# Substitutions in a minibinder against a TfoX N-terminal domain

The target is a TfoX N-terminal domain-containing protein from Planctomycetaceae: MPYSQSLAGRTRDLLAGRRDIEEKRMFGGIVFLLNGNMLVGIWKDSIIARLGAEEAEAALQEPDVGPFDITGKPMKNWVLVGPDGVDTDEQLRSWIDRAERFVWTLPAK

The starting design is a 92-residue helical minibinder: SGRFKKIIESLTDEEAFFMLEFGAKMALEAKKNLDEDAKELFEDAIEFGKEFYPLALGDKKLAKEIEKVIENLKKNLKEYKKMMKKKKKKNQ

The two are predicted to dock like this:
């Protein structure tokens, strides 16, 4: 499996009982949508988190955080958080909460 | 219908194209490693591209780029299937 089922399960558990959360498989990973808007995704042992441009820029200064980048042109609203940045549920919850603050500003889909 | 419709609609065109390229990269890496998951990865990326394409028709340059990615994915999926058929034949 190209994604950590443990990390996906931990994320699912932290979002359990939340209305308007959808889970979908995509590109060998799992994505979670809030009101139809992509919130976080899990690929391999990492998450991508949708933080918005300002919070993403700030997060890039933190340990274990890198740009979500394929071609040298990173997506500015997003960051990739490596396994050491989501090792504890407290860390993972913090990233989900930060993503939620941005995604709640988006129109529902 | 449309497995990826909500995801694509939640993204700008730039972000959606980036996600298509990400899916293509994951599929190509799996093919390089002869990973059995590569078939699903190619099929997902192709489906994403096909769902994205009609939403991008107002931007001729973007629509052409999406078509190029889809065609390259189809070519590589065909090649992957040949490689896996040869692998299975050697293991008999």
């Amino acid at each position: 499996m190209p994604y950590s089922q443990s990390l996906a399960g931990r994320t699912r558990d932290l979002l359990a009982g939340r209305r308007d959360i959808e889970e979908k498989r995509m590109f060998g990973g799992i994505v979670f949508l809030l009101n139809g808007n992509m919130l976080v995704g899990i690929w391999k042992d990492s998450i991508i988190a949708r933080l918005g441009a300002e919070e993403a820029e700030a997060a890039l200064q933190e340990p274990d955080v890198g740009p979500f980048d394929i071609t040298g042109k990173p997506m500015k609203n997003w960051v990739l958080v490596g396994p050491d940045g989501v090792d504890t549920d407290e860390q993972l919850r913090s990233w989900i909460d930060r993503a939620e603050r941005f995604v709640w500003t988006l129109p529902a889909k | 219908s449309g497995r990826f419709k909500k995801i694509i609609e939640s993204l700008t065109d730039e972000e959606a194209f980036f996600m298509l390229e990400f899916g293509a990269k994951m599929a190509l890496e799996a093919k390089k490693n002869l990973d059995e998951d590569a078939k699903e990865l190619f099929e997902d990326a192709i489906e994403f591209g096909k769902e994205f394409y009609p939403l991008a028709l107002g931007d001729k340059k973007l629509a052409k780029e999406i078509e190029k990615v889809i065609e390259n994915l189809k070519k590589n999926l065909k090649e992957y299937k040949k490689m896996m058929k040869k692998k299975k034949k050697k293991n008999q």

The target's site combines strands and loops. Its nonpolar residues include Met26, Phe27, Met38, Trp43, Ile48, Phe68, Ile70, Met75 and Trp78, and its charged ones include Glu22, Lys24, Arg50 and Lys73.

All structures and outcomes here are computed rather than measured, so read every effect on binding as a prediction. Each candidate is made from the running best, initially the starting design, and compared with it.

## 1. Isoleucine 7 to phenylalanine

In the binder's first helix, Ile7 rests against target Lys24, Met26 and Leu33. Does the phenylalanine variant hold the target more tightly?

Prediction: Seemingly not; its grip loosens greatly. Phe7 meets target Met26 and Met38, while binder Ser10 loses its hydrogen bond to the Met38 backbone, and binder Met19 and Phe48 lose some packing. The rigid ring probably unsettles the surrounding fit.

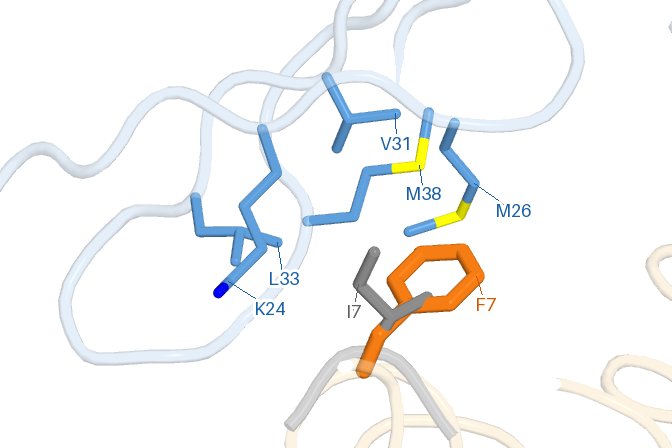
Isoleucine 7 (gray) to phenylalanine (orange), with target Lys24, Met26, Leu33 and Met38 in blue. Dashes in these pictures mark polar contacts in a single prediction; the text follows the consensus of the predictions, so the two can differ.

## 2. Methionine 19 to tryptophan

In the binder's second helix, Met19 touches target Phe27, Trp43 and Phe68. How would binding shift with tryptophan here?

Prediction: It would probably strengthen, and this candidate becomes the running best. Trp19 keeps target Trp43 and Phe68 and reaches Met26, Met38, Ile48 and Trp78. Its broad ring seems to fill a hydrophobic pocket that slender methionine only partly occupies.

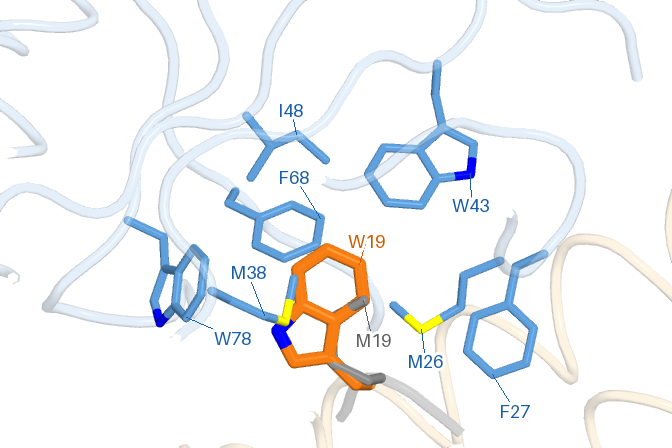
Methionine 19 to tryptophan, among target Met38, Trp43, Ile48, Phe68 and Trp78.

## 3. Phenylalanine 22 to tryptophan

A helical turn further along, binder Phe22 lies against target Phe27, Trp43, Phe68 and Ile70. Does tryptophan raise, lower or preserve binding?

Prediction: It roughly preserves it, so Phe22 stays. Trp22 keeps those partners and adds target Ile48, suggesting that there is room for a larger ring but that phenylalanine already covers the useful surface.

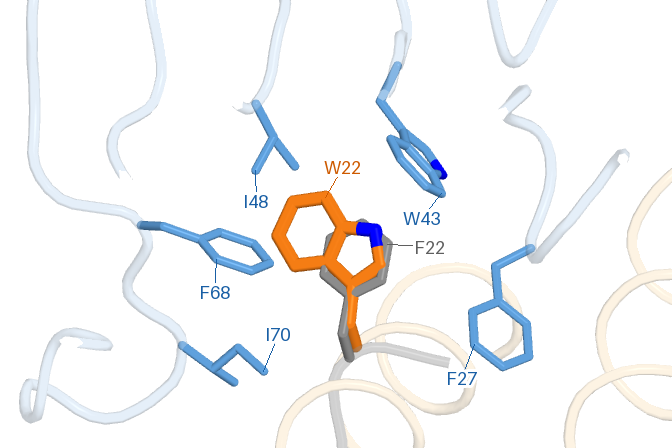
Phenylalanine 22 to tryptophan, beside target Phe27, Trp43, Ile48, Phe68 and Ile70.

## 4. Arginine 3 to phenylalanine, phenylalanine 22 to threonine

Arg3, in the binder's opening loop, grazes target Lys24 and Arg25, while Phe22 covers the target's aromatic patch and Ile70. Is binding diminished in this variant?

Prediction: Yes, diminished. Phe3 gains a backbone hydrogen bond to target Lys24, but Thr22 retains only Ile70. Small, polar threonine probably leaves the aromatic patch uncovered, though neither substitution is tested alone.

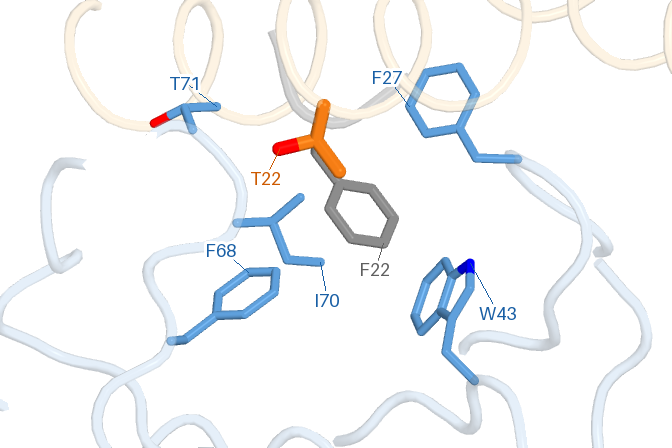
Phenylalanine 22 to threonine, with target Phe27, Trp43, Phe68 and Ile70.

## 5. Arginine 3 to leucine, tryptophan 19 to phenylalanine

Binder Arg3 skims target Lys24 and Arg25, and Trp19 occupies the hydrophobic pocket. Do these substitutions reduce affinity?

Prediction: No, affinity seems steady, and the running best stands. Leu3 hardly engages the target. Phe19 loses target Trp43 but adds Met75 and keeps the other pocket contacts, so a smaller aromatic ring appears adequate.

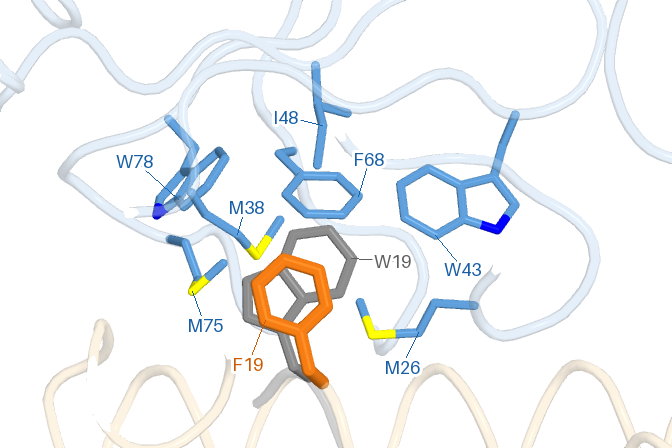
Tryptophan 19 to phenylalanine, among target Met38, Trp43, Phe68, Met75 and Trp78.

## 6. Glutamate 15 to phenylalanine, glutamate 21 to asparagine

In the binder's second helix, Glu15 forms a salt bridge with target Arg50, hydrogen-bonds to Asn77 and Trp78, and leans on Met75. Binder Glu21 only brushes target Ile70 and Thr71. Does this variant hold on more tightly?

Prediction: Seemingly not; its grip loosens. Phe15 touches target Met75 and Asn77 without the polar bonds, and Asn21 remains peripheral. Losing the carboxylate at 15 is the likelier cause, although the effects are not separated.

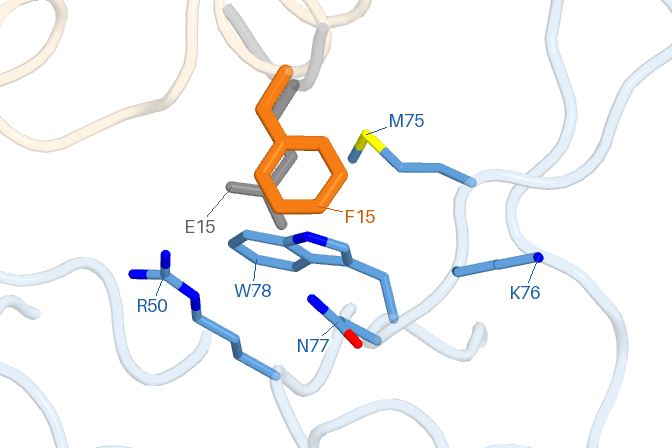
Glutamate 15 to phenylalanine, near target Arg50, Met75, Asn77 and Trp78.

## 7. Lysine 6 to glutamate, phenylalanine 22 to isoleucine

Lys6, in the binder's first helix, pairs with target Glu22, and binder Phe22 covers the aromatic patch. How would binding shift with both replaced?

Prediction: It would likely weaken sharply. Glu6 finds a salt bridge with target Lys24 but sits near the like charge of Glu22. Binder Ile22 reaches only target Phe68. Repulsion and lost packing may both contribute.

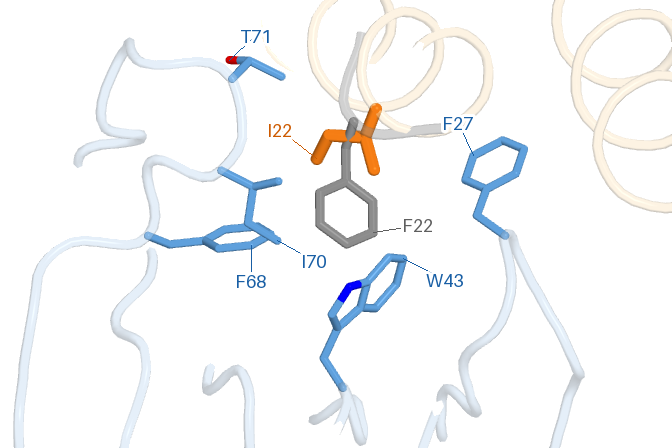
Phenylalanine 22 to isoleucine, with target Phe27, Trp43, Phe68 and Ile70.

## 8. Glutamate 15 to aspartate

Binder Glu15 bonds to target Arg50, Asn77 and Trp78. Does aspartate, with the same charge and one carbon fewer, raise, lower or preserve binding?

Prediction: It lowers it. Asp15 keeps target Met75 and the Trp78 hydrogen bond but loses Arg50 and Asn77. Charge alone seems insufficient without the length to deliver it.

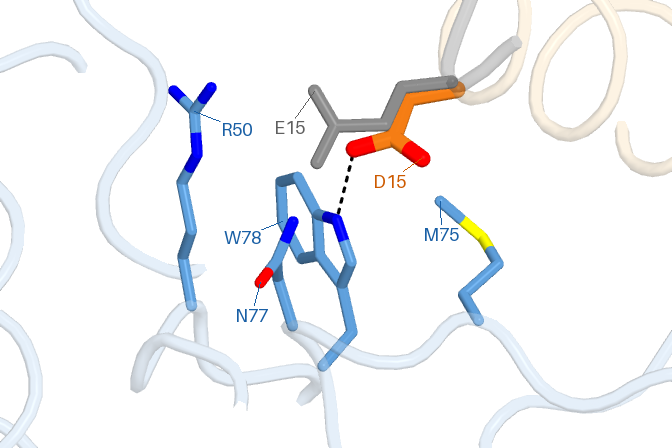
Glutamate 15 to aspartate, beside target Arg50, Met75, Asn77 and Trp78.

## 9. Glutamate 14 to aspartate

Next door, binder Glu14 forms a salt bridge with target Lys73. Is binding diminished when this side chain is shortened?

Prediction: No, it is about the same, and Glu14 stays. Asp14 loses the bridge and merely grazes target Met75. This ion pair may be worth little, as is common where water competes for the charges.

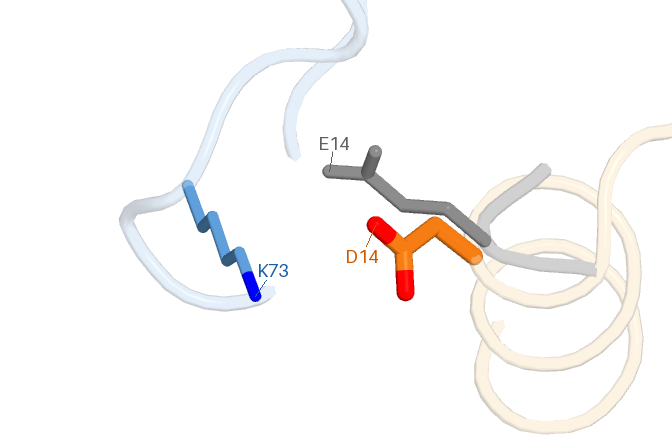
Glutamate 14 to aspartate, with target Lys73.

## 10. Leucine 41 to tryptophan

In the binder's third helix, Leu41 rests on target Phe27. Does tryptophan reduce affinity?

Prediction: No, affinity seems steady, and Leu41 is retained. Trp41 adds target Pro2 and Gly28, while binder Phe22 loses touch with target Phe27. The gains and losses may cancel.

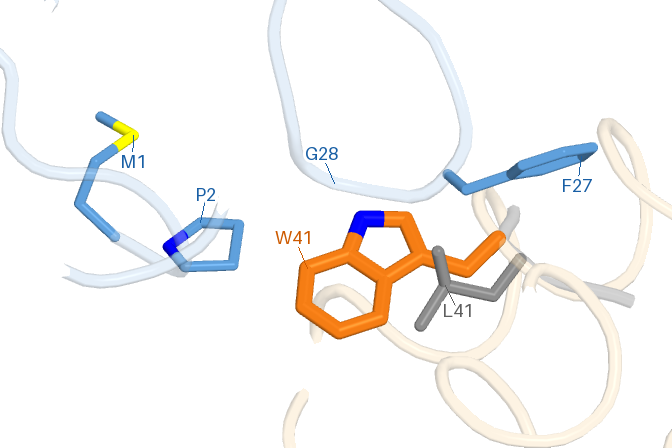
Leucine 41 to tryptophan, near target Met1, Pro2, Phe27 and Gly28.

## 11. Serine 10 to valine, leucine 11 to phenylalanine

Binder Ser10 ends the first helix, touching target Asn37 and Lys109 and hydrogen-bonding through its backbone to Arg50. In the following loop, Leu11 contacts target Met38 and Trp78. Does this variant hold on more tightly?

Prediction: Seemingly not; its grip loosens greatly. Val10 keeps only target Lys109, Phe11 makes just glancing contact, and binder Glu15 loses its hydrogen bond to target Trp78. The bulkier pair probably cannot sit as close.

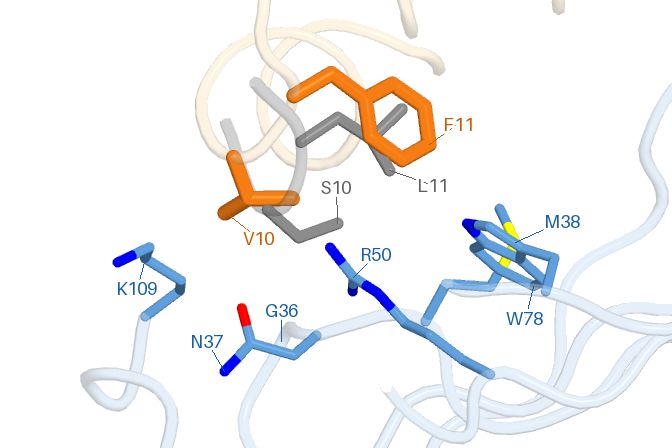
Serine 10 to valine and leucine 11 to phenylalanine, with target Asn37, Met38, Arg50, Trp78 and Lys109.

## 12. Arginine 3 to asparagine, tryptophan 19 to isoleucine

Binder Arg3 lies loosely by target Lys24 and Arg25, while Trp19 fills the pocket. How would binding shift with these substitutions?

Prediction: It would likely weaken sharply. Asn3 remains marginal, and Ile19 reaches only target Phe27 and Phe68. A short, branched side chain probably underfills the pocket, though Asn3 could also play a part.

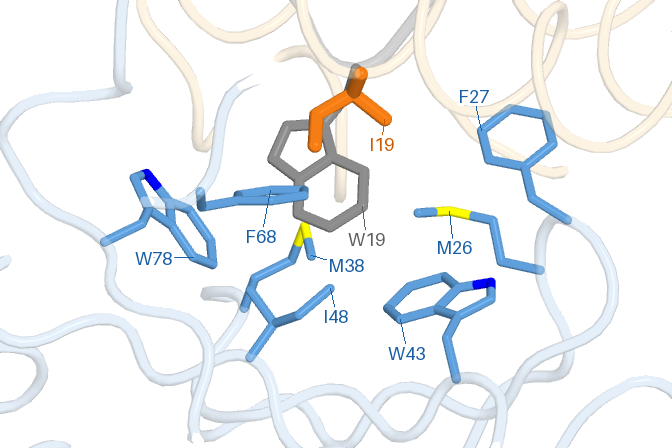
Tryptophan 19 to isoleucine, among target Phe27, Met38, Trp43, Phe68 and Trp78.

## 13. Glutamate 15 to glutamine, alanine 45 to histidine

Binder Glu15 ties together target Arg50, Asn77 and Trp78. Ala45, in the binder's third helix, scarcely reaches target Phe27. Does this pair raise, lower or preserve binding?

Prediction: It lowers it greatly. The complex cannot be modelled reliably, so there are no new contacts to interpret. Lost charge at 15 and crowding at 45 are both possible causes.

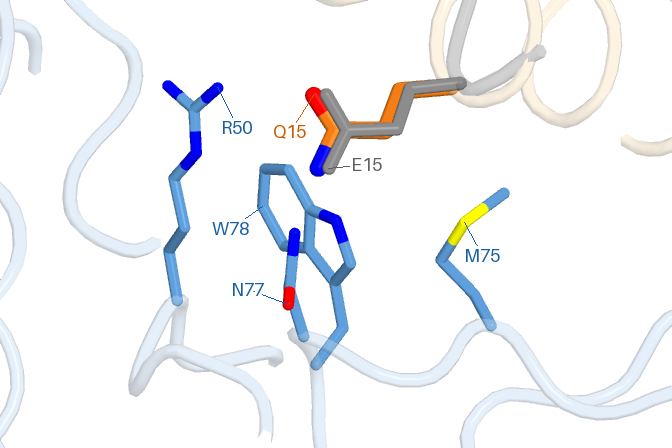
Glutamate 15 to glutamine, with the variant laid onto the earlier design's pose beside target Arg50, Met75, Asn77 and Trp78.

## 14. Phenylalanine 22 to methionine

Binder Phe22 contacts target Phe27, Trp43, Phe68 and Ile70. Is binding diminished in the methionine variant?

Prediction: No, it is about level, and Phe22 stays. Met22 keeps all of these but Phe27. A long, flexible hydrophobic side chain can apparently stand in for the ring.

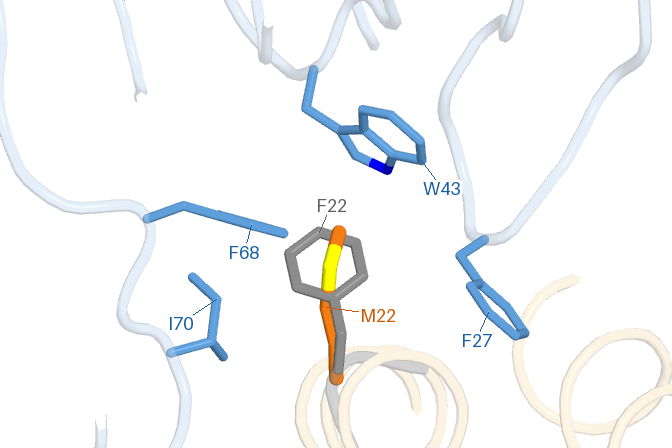
Phenylalanine 22 to methionine, beside target Phe27, Trp43, Phe68 and Ile70.

## 15. Arginine 3 to lysine

Binder Arg3 makes only light contact with target Lys24 and Arg25. Does lysine reduce affinity?

Prediction: No, affinity seems steady, and the running best is unchanged. Lys3 just brushes target Lys24, so exchanging one loosely held positive charge for another probably matters little.

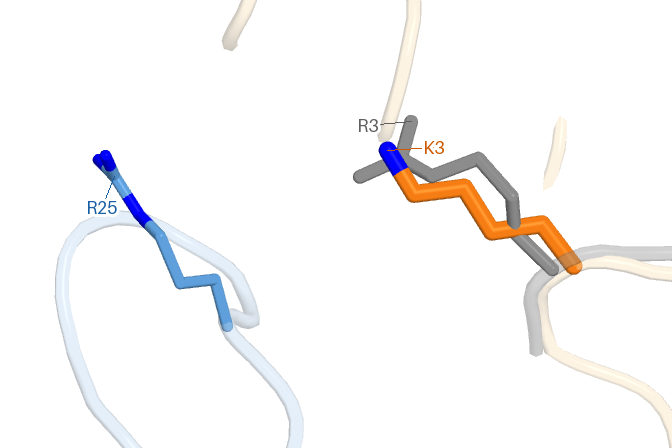
Arginine 3 to lysine, with target Arg25.

## 16. Aspartate 44 to isoleucine

In the binder's third helix, Asp44 lies against target Phe27. Does the isoleucine variant hold on more tightly?

Prediction: Seemingly not; its grip loosens greatly. Ile44 still touches Phe27, and elsewhere binder Lys6 loses its salt bridge with target Glu22. The local contacts do not explain so large a drop.

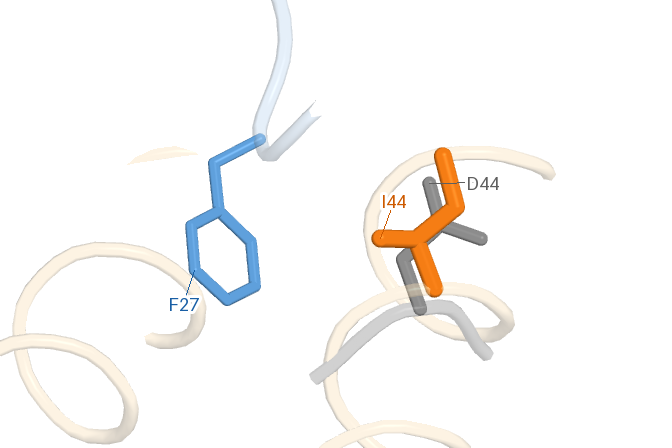
Aspartate 44 to isoleucine, beside target Phe27.

## 17. Glutamate 15 to isoleucine, phenylalanine 22 to arginine

Binder Glu15 anchors the polar network around target Arg50, and Phe22 covers the aromatic patch. How would binding shift with both replaced?

Prediction: It would likely weaken sharply. The binder changes position, with Ile15 against target Phe68, Met75 and Trp78, and Arg22 against Phe27 and Trp43. Both look mismatched, since one removes a paired charge and the other brings charge to a nonpolar surface.

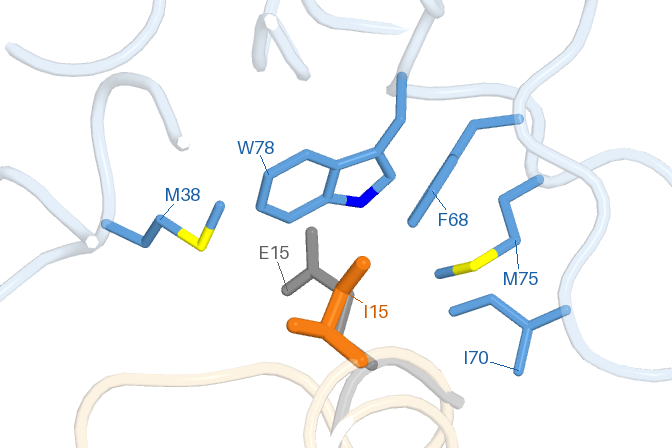
Glutamate 15 to isoleucine, with the old binder laid onto the new pose near target Phe68, Met75 and Trp78.

## 18. Glutamate 15 to tryptophan

Besides its bonds to target Arg50, Asn77 and Trp78, binder Glu15 touches Met75. Does tryptophan raise, lower or preserve binding?

Prediction: It lowers it greatly. Trp15 lies against target Met75 and Trp78 with none of the polar bonds, and binder Trp19 loses target Ile48. Added hydrophobic surface apparently cannot replace the carboxylate.

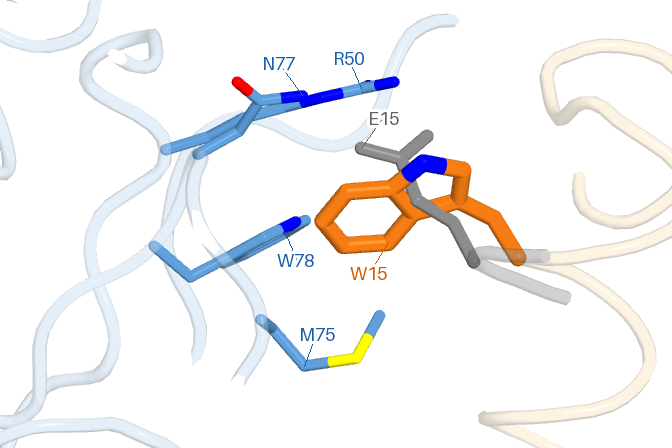
Glutamate 15 to tryptophan, with target Arg50, Met75, Asn77 and Trp78.

## 19. Arginine 3 to tyrosine, phenylalanine 18 to histidine

Binder Arg3 grazes target Lys24 and Arg25. Phe18, in the binder's second helix, rests on target Phe68, Asp69 and Met75. Is binding diminished in this variant?

Prediction: No; it is enhanced, and this candidate becomes the running best. Tyr3 lies along target Lys24, bonds to it through its own backbone, and hydrogen-bonds to the Arg25 backbone. His18 keeps the old partners, adds target Ile70 and Thr71, and hydrogen-bonds to the Ile70 backbone. Rings with polar groups seem to suit these stretches of accessible backbone, but neither substitution can be credited alone.

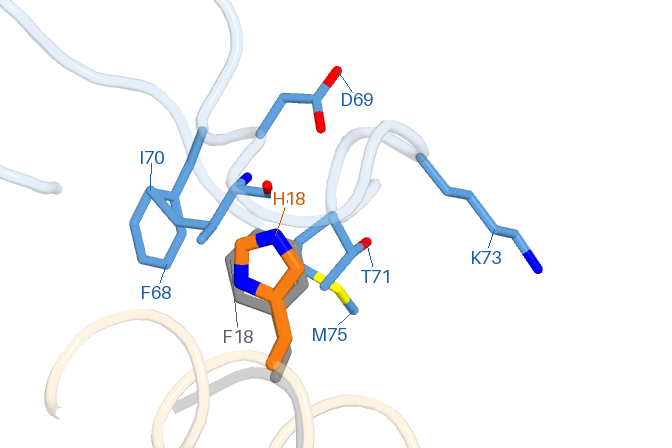
Phenylalanine 18 to histidine, among target Phe68, Asp69, Ile70, Thr71 and Met75.

## What this target wants from a binder

The overall best carries arginine 3 to tyrosine, phenylalanine 18 to histidine and methionine 19 to tryptophan. It is predicted to bind far better than the starting design, with a confidently modelled interface.

Its sequence is: SGYFKKIIESLTDEEAFHWLEFGAKMALEAKKNLDEDAKELFEDAIEFGKEFYPLALGDKKLAKEIEKVIENLKKNLKEYKKMMKKKKKKNQ

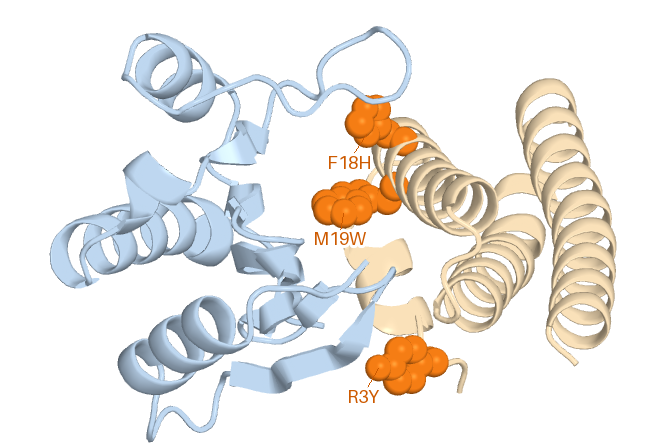
The final complex, with the target pale blue, the binder pale orange and side chains that differ from the start as orange spheres.

The predictions favor an interface centered on the binder's second helix. Position 19 suits an aromatic ring, tryptophan or apparently phenylalanine, in the pocket lined by target Met38, Ile48, Phe68 and Trp78. Position 22 suits phenylalanine, tryptophan or methionine, each able to span target Trp43, Phe68 and Ile70. Position 15 favors glutamate, with the charge and reach for target Arg50, Asn77 and Trp78. Toward the edges, binder Tyr3 and His18 are favored as a pair, combining packing with hydrogen bonds to the target's backbone.

The predictions disfavor replacing binder Glu15, or placing phenylalanine at 7 or isoleucine at 44. Less certainly, because these were tried only in pairs, they disfavor short, branched side chains at 19 or 22, arginine at 22, a negative charge at 6, and extra bulk at 10 and 11.